Tuning a nanobody against an anti-sigma factor antagonist

The target, an anti-sigma factor antagonist from Nocardiaceae (possibly one domain of it): MTVTEPVADFIAHIADQEPPAHTTRYSLDSESYSADYAVLRASGELDMSARVDFVETLDRMATENAHVRVDLSEVSFMYSGVANAIIDNARINDGTVSVFAPTRPVRMILDVLGGGDLVVDQ

The starting nanobody: EVQLQASGGGLVQPGGSLRLSCAASGITVSDYIMSWYRQAPGKQREVVATILEGGNTDYQDSVEGRFTISRDMAKNTVYLQMNSLKPEDTAVYFCNALGLNLSDGDYWGQGTQVTVSS

Modelled complex:
């Protein structure tokens, strides 16, 4: 079942998905804008519990699209292990993934981990 | 109240060494992005070394291999070991603690002067 979709009811398909505390801590929303371009929008607190979900979502999107922008502008916290996972996935898919990271802590984490070249200006 | 107390600056000859200390209270250094910045007269403040909450480090190109950032969890203190000092390292050095959570603070210590002169 979809995690989130633009026209989704707020009922949140909780009947059978992941109604757990992790859903209330972060959100990953994917939007396709054309056959070649998609955005992965993250919000909330990307702790270690978000890592697998993030990587699986990004890998699927990078397989399906020529370009994926990872929008981290609504992320309030990012564990450095999640940032490492984003960078590793982007290196495997060289040229496909870019990152929008306008907040200082997220940007500094990416820079320290060697992912600064992935960062784009919105 | 968060306080960052920077110390260890001084006058040293080229090629010498100094160790700066940043003793923190009101925060736990391993929960923050800890950095050393410096500001030379007439220049903008620039980051010199950073240590992430997970322990990863990064350095400004001009100091890599000469400076080492580290921390002592028991003393809640961050250090900058500066070796092979050059006149261009002359600056006021500042300790910074930046919260990983946007609701956390961005804190600065008072500067400590480092002067490298023969």
């Amino acid at each position: 079942m979809t995690v989130t979709e633009p026209v989704a009811d707020f009922i949140a398909h909780i009947a059978d998905q992941e109604p757990p505390a992790h859903t209330t801590r972060y959100s990953l929303d994917s939007e396709s804008y054309s056959a070649d371009y998609a955005v992965l929008r993250a919000s909330g607190e990307l702790d270690m519990s978000a890592r697998v979900d993030f990587v699986e979502t990004l890998d699927r999107m990078a397989t399906e699209n020529a370009h994926v922008r990872v929008d981290l502008s609504e992320v309030s916290f990012m564990y450095s292990g999640v940032a490492n996972a984003i960078i590793d996935n982007a290196r495997i898919n060289d040229g496909t993934v870019s990152v929008f990271a306008p907040t200082r802590p997220v940007r500094m984490i990416l820079d320290v981990l060697g992912g600064g070249d992935l960062v784009v200006d919105q | 109240e968060v306080q960052l107390q920077a110390s260890g600056g001084g006058l040293v000859q080229p090629g010498g060494s100094l160790r700066l200390s940043c003793a923190a209270s009101g925060i736990t250094v391993s929960d923050y992005i800890m950095s050393w910045y410096r500001q030379a007269p007439g220049k903008q403040r620039e980051v010199v070394a950073t240590i992430l909450e997970g322990g990863n480090t990064d350095y400004q190109d001009s100091v890599e291999g000469r400076f080492t950032i580290s921390r002592d969890m028991a003393k809640n203190t961050v250090y900058l070991q500066m070796n092979s000092l050059k006149p261009e390292d002359t600056a006021v050095y500042f300790c910074n603690a930046l919260g990983l959570n946007l609701s956390d603070g961005d804190y600065w210590g008072q500067g400590t002067q480092v002067t490298v002169s023969s």

Residues are numbered sequentially along each chain. The site on the target combines a largely hydrophobic helix (Pro105, Met108, Ile109, Val112, Leu113), which also carries the charged Arg104 and Asp111, with a stretch from Ser76 to Ser80 and nearby Glu45 and Thr103. All structures and outcomes here are computed, not measured. Every swap is in the binder, and each variant is built on and compared with the reference, the best design so far.

1. Swap in p.Glu53Asp/p.Leu98Arg/p.Asp106Ser and the binder is predicted to end up far weaker. No reliable pose emerges. In the reference, Glu53 hydrogen-bonds to target Ser80, Leu98 rests on target Arg104 and Pro105, and Asp106 forms a salt bridge with that arginine. Removing an acid and adding a positive charge beside Arg104 plausibly causes repulsion.

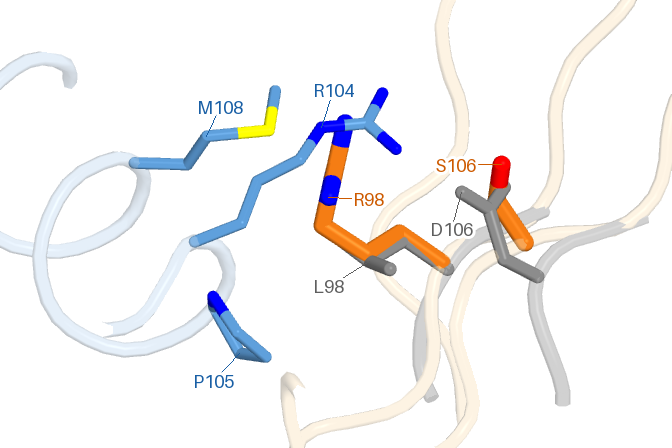
p.Leu98Arg/p.Asp106Ser overlaid on the reference pose, with old side chains gray, new ones orange, and target Arg104, Pro105 and Met108 blue. Throughout, dashed lines are the polar contacts of just the one model drawn; the text goes by what most predictions agree on, which may be fewer bonds.

2. Next comes p.Asp58Ala/p.Asn96Ser. Predicted call: greatly reduces binding. Asp58 lies against target Val112, and Asn96 hydrogen-bonds to target Arg104. Shorter side chains may reach neither, though the variant's placement is too uncertain to tell.

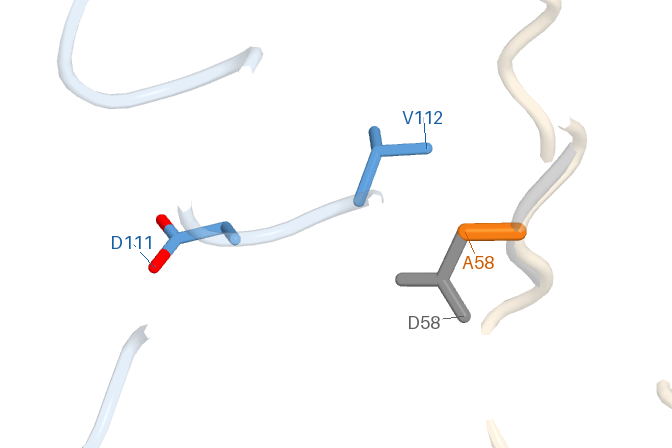
p.Asp58Ala overlaid on the reference pose, near target Asp111 and Val112.

3. Against the target, p.Asp31Asn/p.Asp58Lys/p.Asn101Arg makes for a better predicted binder and becomes the reference. In CDR2, Lys58 keeps the contact with target Val112 and adds a salt bridge to Asp111. In CDR3, Arg101 stays on target Phe77 and pairs with Glu45. Position 31 has no steady contact before or after. Matching the target's acids probably outweighs the losses, which include hydrogen bonds to its Ser76 and Ser80.

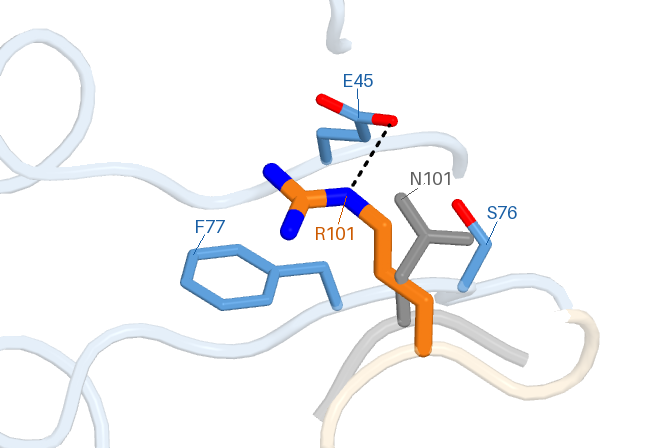
p.Asn101Arg with target Glu45, Ser76 and Phe77.

4. With p.Thr57Ser/p.Leu100Tyr/p.Asp106Leu, the binder is expected to be far weaker, and it cannot be placed with confidence. Thr57 only grazes the target, but Leu100 sits on its Phe77 and Asp106 pairs with its Arg104. Leucine cannot make that salt bridge, and tyrosine may be too bulky at 100.

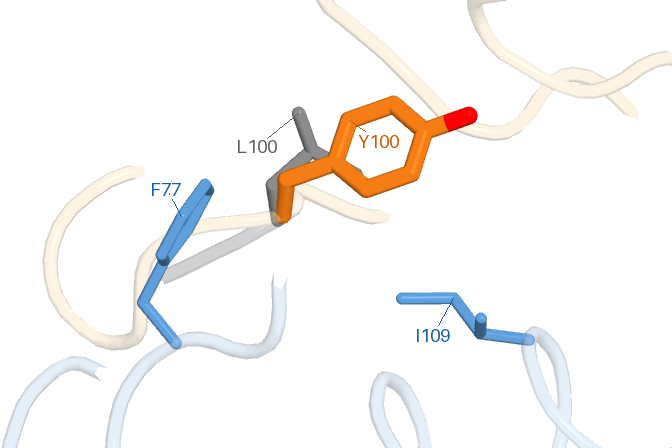
p.Leu100Tyr overlaid on the reference pose, near target Phe77 and Ile109.

5. Now consider p.Ser35Pro/p.Leu102Ile. Predicted call: enhances binding, so this is the new reference. In CDR1, Ser35 only brushes target Met108, whereas Pro35 packs against Val112. Ile102 keeps its predecessor's contact with target Pro105, trades Thr103 for Ser76, and restores the backbone hydrogen bond there. The pose shifts, bringing back Glu53's bonding to target Ser80 but breaking Tyr37's to Arg104, so the gain may reflect the overall fit.

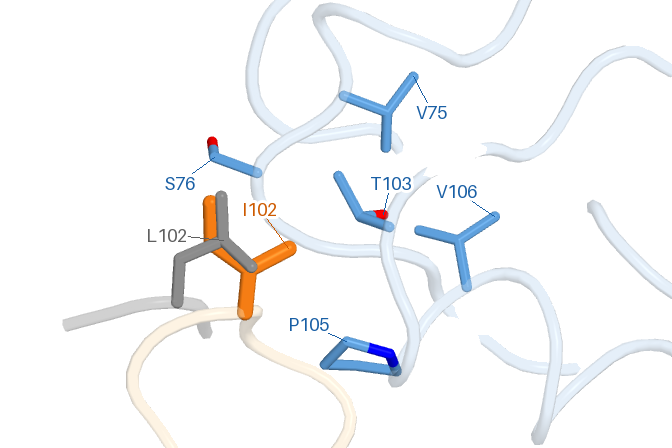
p.Leu102Ile with target Val75, Ser76, Thr103, Pro105 and Val106.

6. In the model, p.Pro35Ser/p.Gly54Ile/p.Gly99Ala/p.Asp106Glu makes for a better binder and takes over as the reference. Gly54 has no steady contact, but Ile54 covers target Tyr79 and Ser80, a plausible source of the gain. Glu106 preserves the salt bridge to target Arg104, and Ala99 makes only glancing contact. Returning to Ser35 gives up packing on target Val112. The pose moves again, and Tyr37 regains its hydrogen bond.

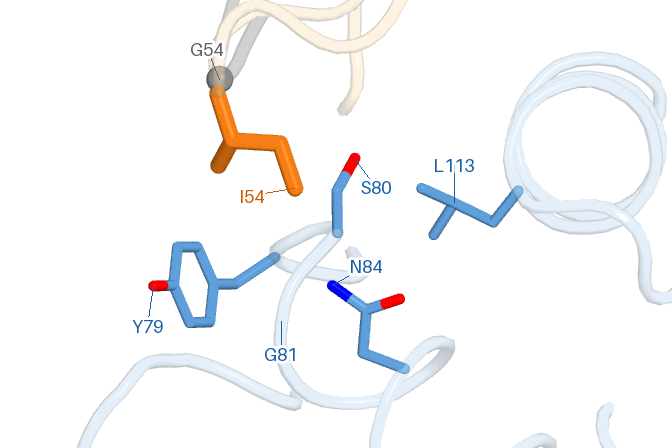
p.Gly54Ile, with the old binder overlaid on the new pose, near target Tyr79, Ser80, Gly81, Asn84 and Leu113.

7. Introduce p.Leu52Arg/p.Asn56Ser and predicted binding falls sharply, with no dependable pose. Leu52 nestles among target Ile109, Val112 and Leu113, while Asn56 leans on Leu113. Burying a charge in this hydrophobic patch is likely to be costly.

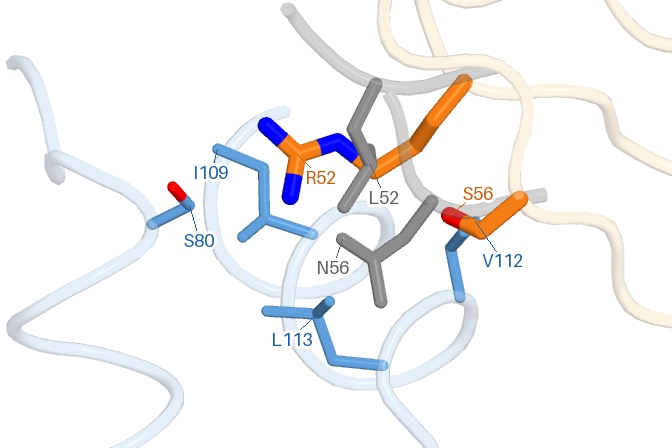
p.Leu52Arg/p.Asn56Ser with target Ser80, Ile109, Val112 and Leu113.

8. Next is p.Ile33Ser/p.Thr50Ser/p.Leu98Tyr. Predicted call: greatly reduces binding. The docking is unresolved. All of these positions face the target helix, with Ile33 on Pro105 and Ile109, Thr50 on Val112, and Leu98 on Arg104, Pro105 and Met108. The serines remove nonpolar surface, and tyrosine may crowd the helix.

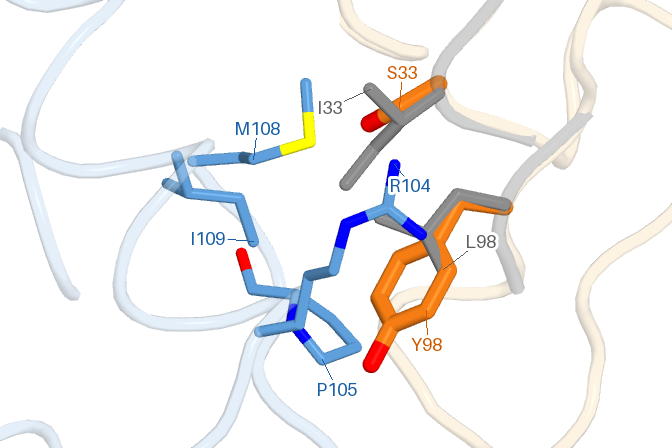
p.Leu98Tyr/p.Ile33Ser overlaid on the reference pose, near target Arg104, Pro105, Met108 and Ile109.

9. Against the target, p.Ser35Arg/p.Leu100Lys makes for a far worse predicted binder, without a trustworthy pose. Ser35 just reaches target Met108, and Leu100 lies on Phe77. Long, charged side chains probably suit these nonpolar neighbours poorly.

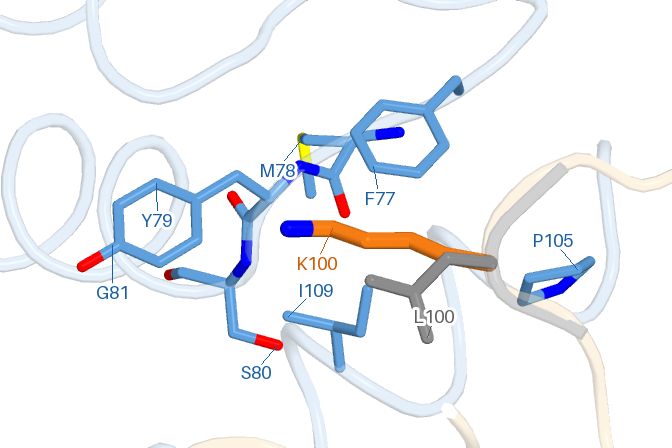
p.Leu100Lys overlaid on the reference pose, near target Phe77 to Gly81, Pro105 and Ile109.

10. Swap in p.Leu100Pro/p.Ile102Asp and the modelled binder ends up far weaker. Pro100 still meets target Phe77, though it may constrain CDR3. Asp102 keeps the backbone bond to target Ser76 but loses isoleucine's packing on Thr103 and Pro105, suggesting that this bond is not enough by itself.

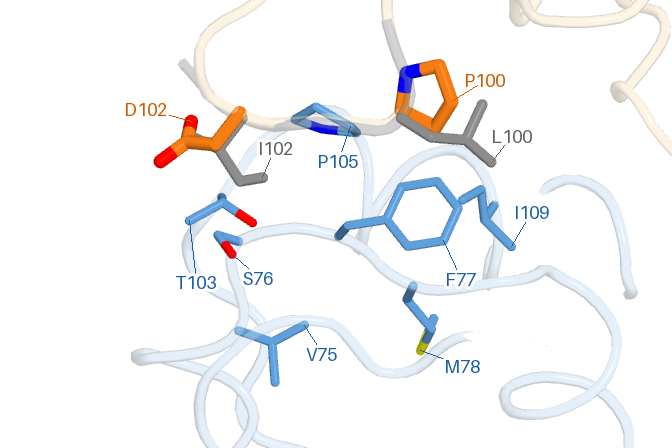
p.Ile102Asp/p.Leu100Pro with target Val75 to Met78, Thr103, Pro105 and Ile109.

11. Take p.Asn56Thr/p.Thr57Tyr/p.Leu100Ile/p.Ile102Val next. Predicted call: reduces binding. Each new residue keeps its predecessor's partners, so local contacts do not explain the drop. Elsewhere, Glu53, Lys58 and Arg101 lose packing on target Ser80, Asp111 and Phe77 respectively, which new contacts with Met108 apparently fail to offset.

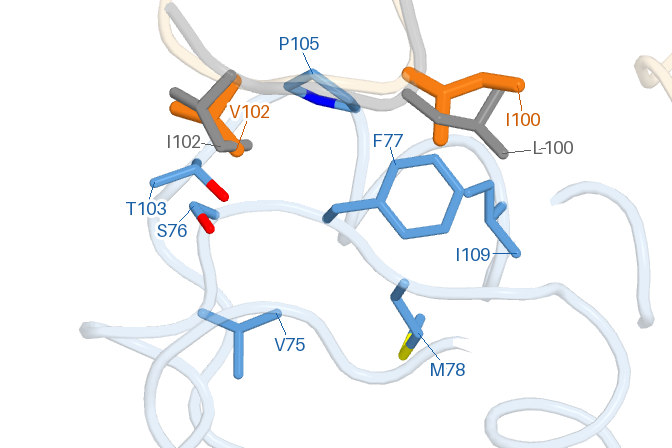
p.Ile102Val/p.Leu100Ile with target Val75 to Met78, Thr103, Pro105 and Ile109.

12. By prediction, p.Glu53Ile/p.Ile54Phe/p.Leu100Ala makes for a far worse binder. Ile53 cannot hydrogen-bond to target Ser80 as glutamate does, and meets Phe77 instead. Phe54 keeps target Tyr79 but loses Ser80, while the small Ala100 still touches Phe77. Losing the hold on Ser80 is a likely contributor.

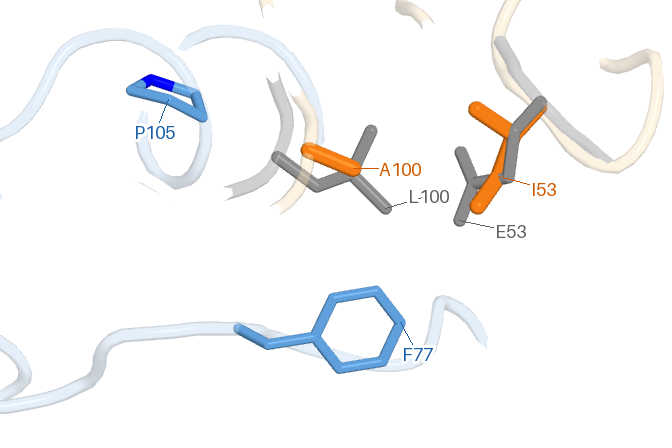
p.Leu100Ala/p.Glu53Ile, with the old binder overlaid on the new pose, near target Phe77 and Pro105.

13. With p.Ser30Gly/p.Glu53Asp/p.Ile54Thr/p.Asn56Ile, the binder is expected to end up far weaker. The shorter Asp53 bonds to the side chain of target Ser80 but no longer to its backbone. Thr54 loses target Tyr79 and scarcely reaches Ser80. Ile56 stays on target Leu113, and position 30 remains without steady contact. Reach at 53 and nonpolar bulk at 54 may both matter.

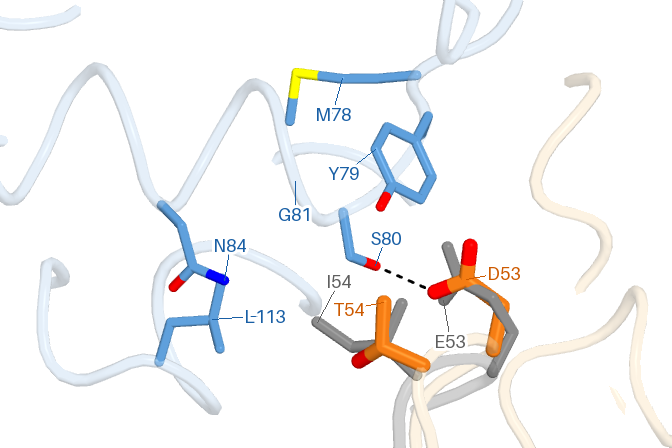
p.Glu53Asp/p.Ile54Thr with target Met78 to Gly81, Asn84 and Leu113.

14. Now comes p.Ser35Tyr/p.Leu52Val/p.Lys58Arg/p.Arg101Gln. Predicted call: greatly reduces binding. Tyr35 packs on target Met108, but Leu98 loses that contact, and the smaller Val52 falls short of target Leu113. Arg58 and Gln101 replace salt bridges with hydrogen bonds, to the target's Asp111 backbone and Glu45 respectively. Weaker charge pairing and thinner packing could both contribute.

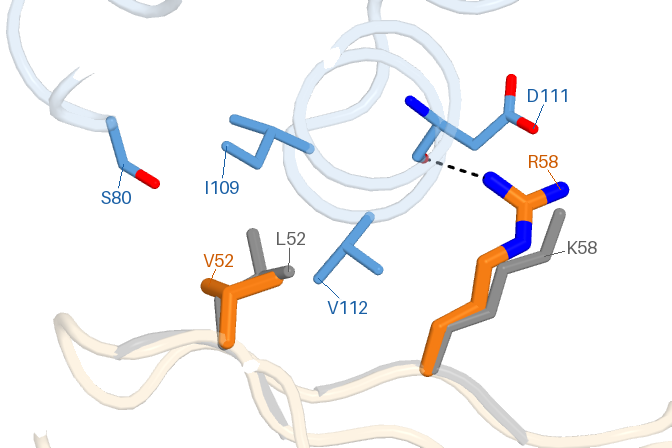
p.Leu52Val/p.Lys58Arg, with the old binder overlaid on the new pose, near target Ser80, Ile109, Asp111 and Val112.

15. Against the target, p.Ser35Tyr/p.Arg101Phe makes for a worse predicted binder. Phe101 lies against target Glu45 and Phe77 but cannot form arginine's salt bridge. Tyr35 only skims target Arg104 and Met108, and Leu98 again loses Met108, hinting that the tyrosine disturbs its packing.

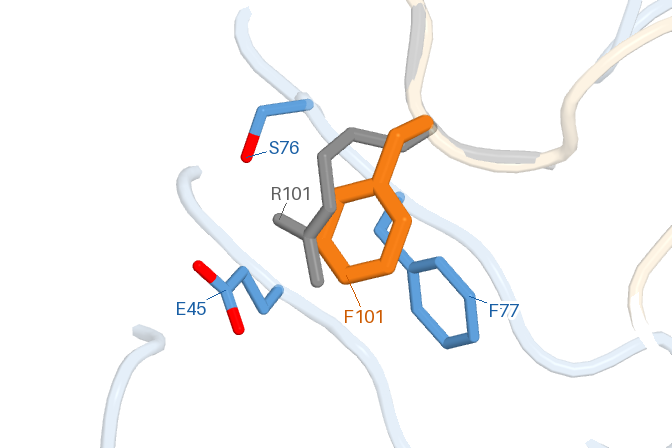
p.Arg101Phe with target Glu45, Ser76 and Phe77.

16. Swap in p.Ile33Val/p.Leu52Arg and computed binding ends up far weaker, with no settled pose. Valine trims the side chain that covers target Pro105 and Ile109. Arginine at 52 is shared with variant 7, which strengthens the suspicion that the hydrophobic patch resists a charge.

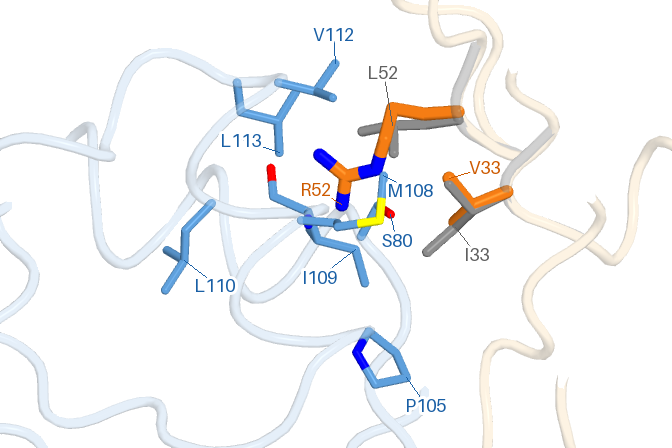
p.Leu52Arg/p.Ile33Val overlaid on the reference pose, near target Ser80, Pro105, Met108 to Leu110, Val112 and Leu113.

17. Consider p.Ile33Thr/p.Ile54Trp/p.Arg101Phe/p.Ile102Leu. Predicted call: greatly reduces binding. The model finds no convincing pose. Phe101 cannot pair with target Glu45, but it docks in variant 15, and Leu102 docks in the starting design. That casts suspicion on polar Thr33 facing the target helix, or bulky Trp54 beside target Tyr79.

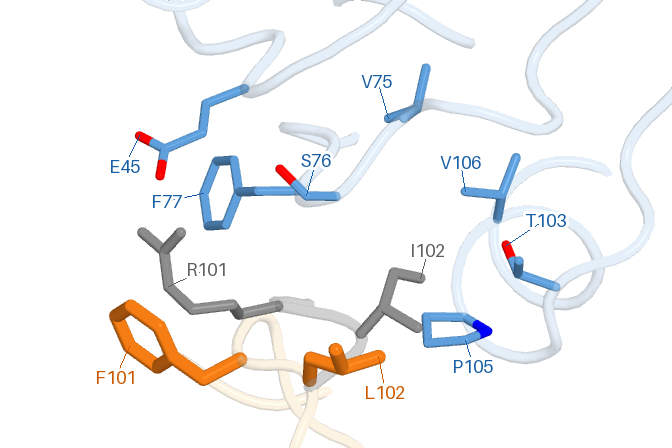
p.Ile102Leu/p.Arg101Phe overlaid on the reference pose, near target Glu45, Val75 to Phe77, Thr103, Pro105 and Val106.

18. Against the target, p.Glu53Ser/p.Thr57Ser/p.Ile102Tyr makes for a far worse predicted binder. Ser53 loses glutamate's hold on target Ser80 and finds no steady partner. Tyr102 keeps the backbone bond to target Ser76 but comes off Pro105, while position 57 still only brushes target Val112. Both losses probably count.

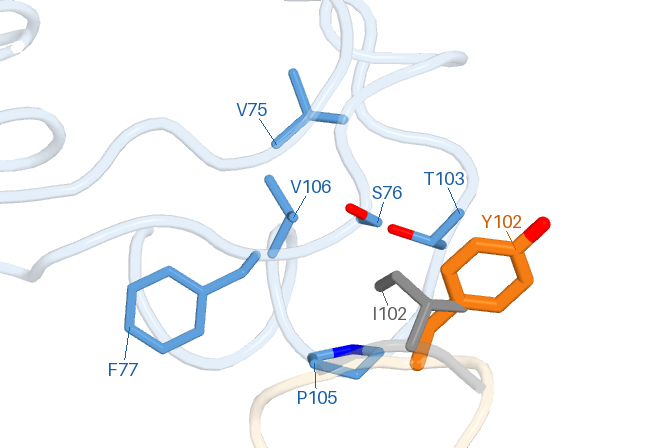
p.Ile102Tyr with target Val75 to Phe77, Thr103, Pro105 and Val106.

The best design overall is variant 6, which has a confidently modelled interface and is predicted to bind far better than the start. It carries p.Asp31Asn/p.Gly54Ile/p.Asp58Lys/p.Gly99Ala/p.Asn101Arg/p.Leu102Ile/p.Asp106Glu.

Its sequence: EVQLQASGGGLVQPGGSLRLSCAASGITVSNYIMSWYRQAPGKQREVVATILEIGNTKYQDSVEGRFTISRDMAKNTVYLQMNSLKPEDTAVYFCNALALRISDGEYWGQGTQVTVSS

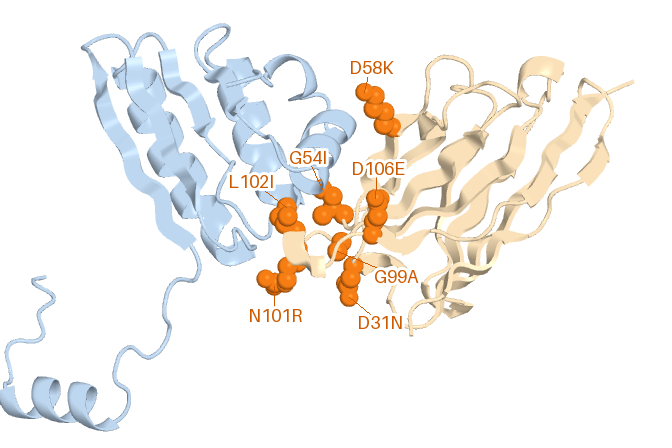
The final complex, with the target pale blue, the binder pale orange, and side chains that differ from the start as orange spheres.

No swap is tested alone, so what this target wants must be inferred from combinations. The predictions favor aliphatic side chains over its nonpolar surface: binder Ile33, Leu52 and Leu98 on the helix, supported by Thr50 and Asn56, with Ile54 on target Tyr79, Leu100 on target Phe77 and Ile102 on target Pro105.

Around that core they favor matched polar partners. Binder Lys58 pairs with target Asp111, and Arg101 with target Glu45. An acid at binder position 106 meets target Arg104, as does framework Tyr37. Binder Glu53 is long enough to bond to the backbone and side chain of target Ser80, and the binder's backbone at 102 bonds to target Ser76.

The predictions disfavor charges at binder positions 52, 98, 100 and 102, smaller residues at 33, 52 or 53, bulky ones at 35, aromatic replacements for the aliphatic contacts, and giving up any of the salt bridges.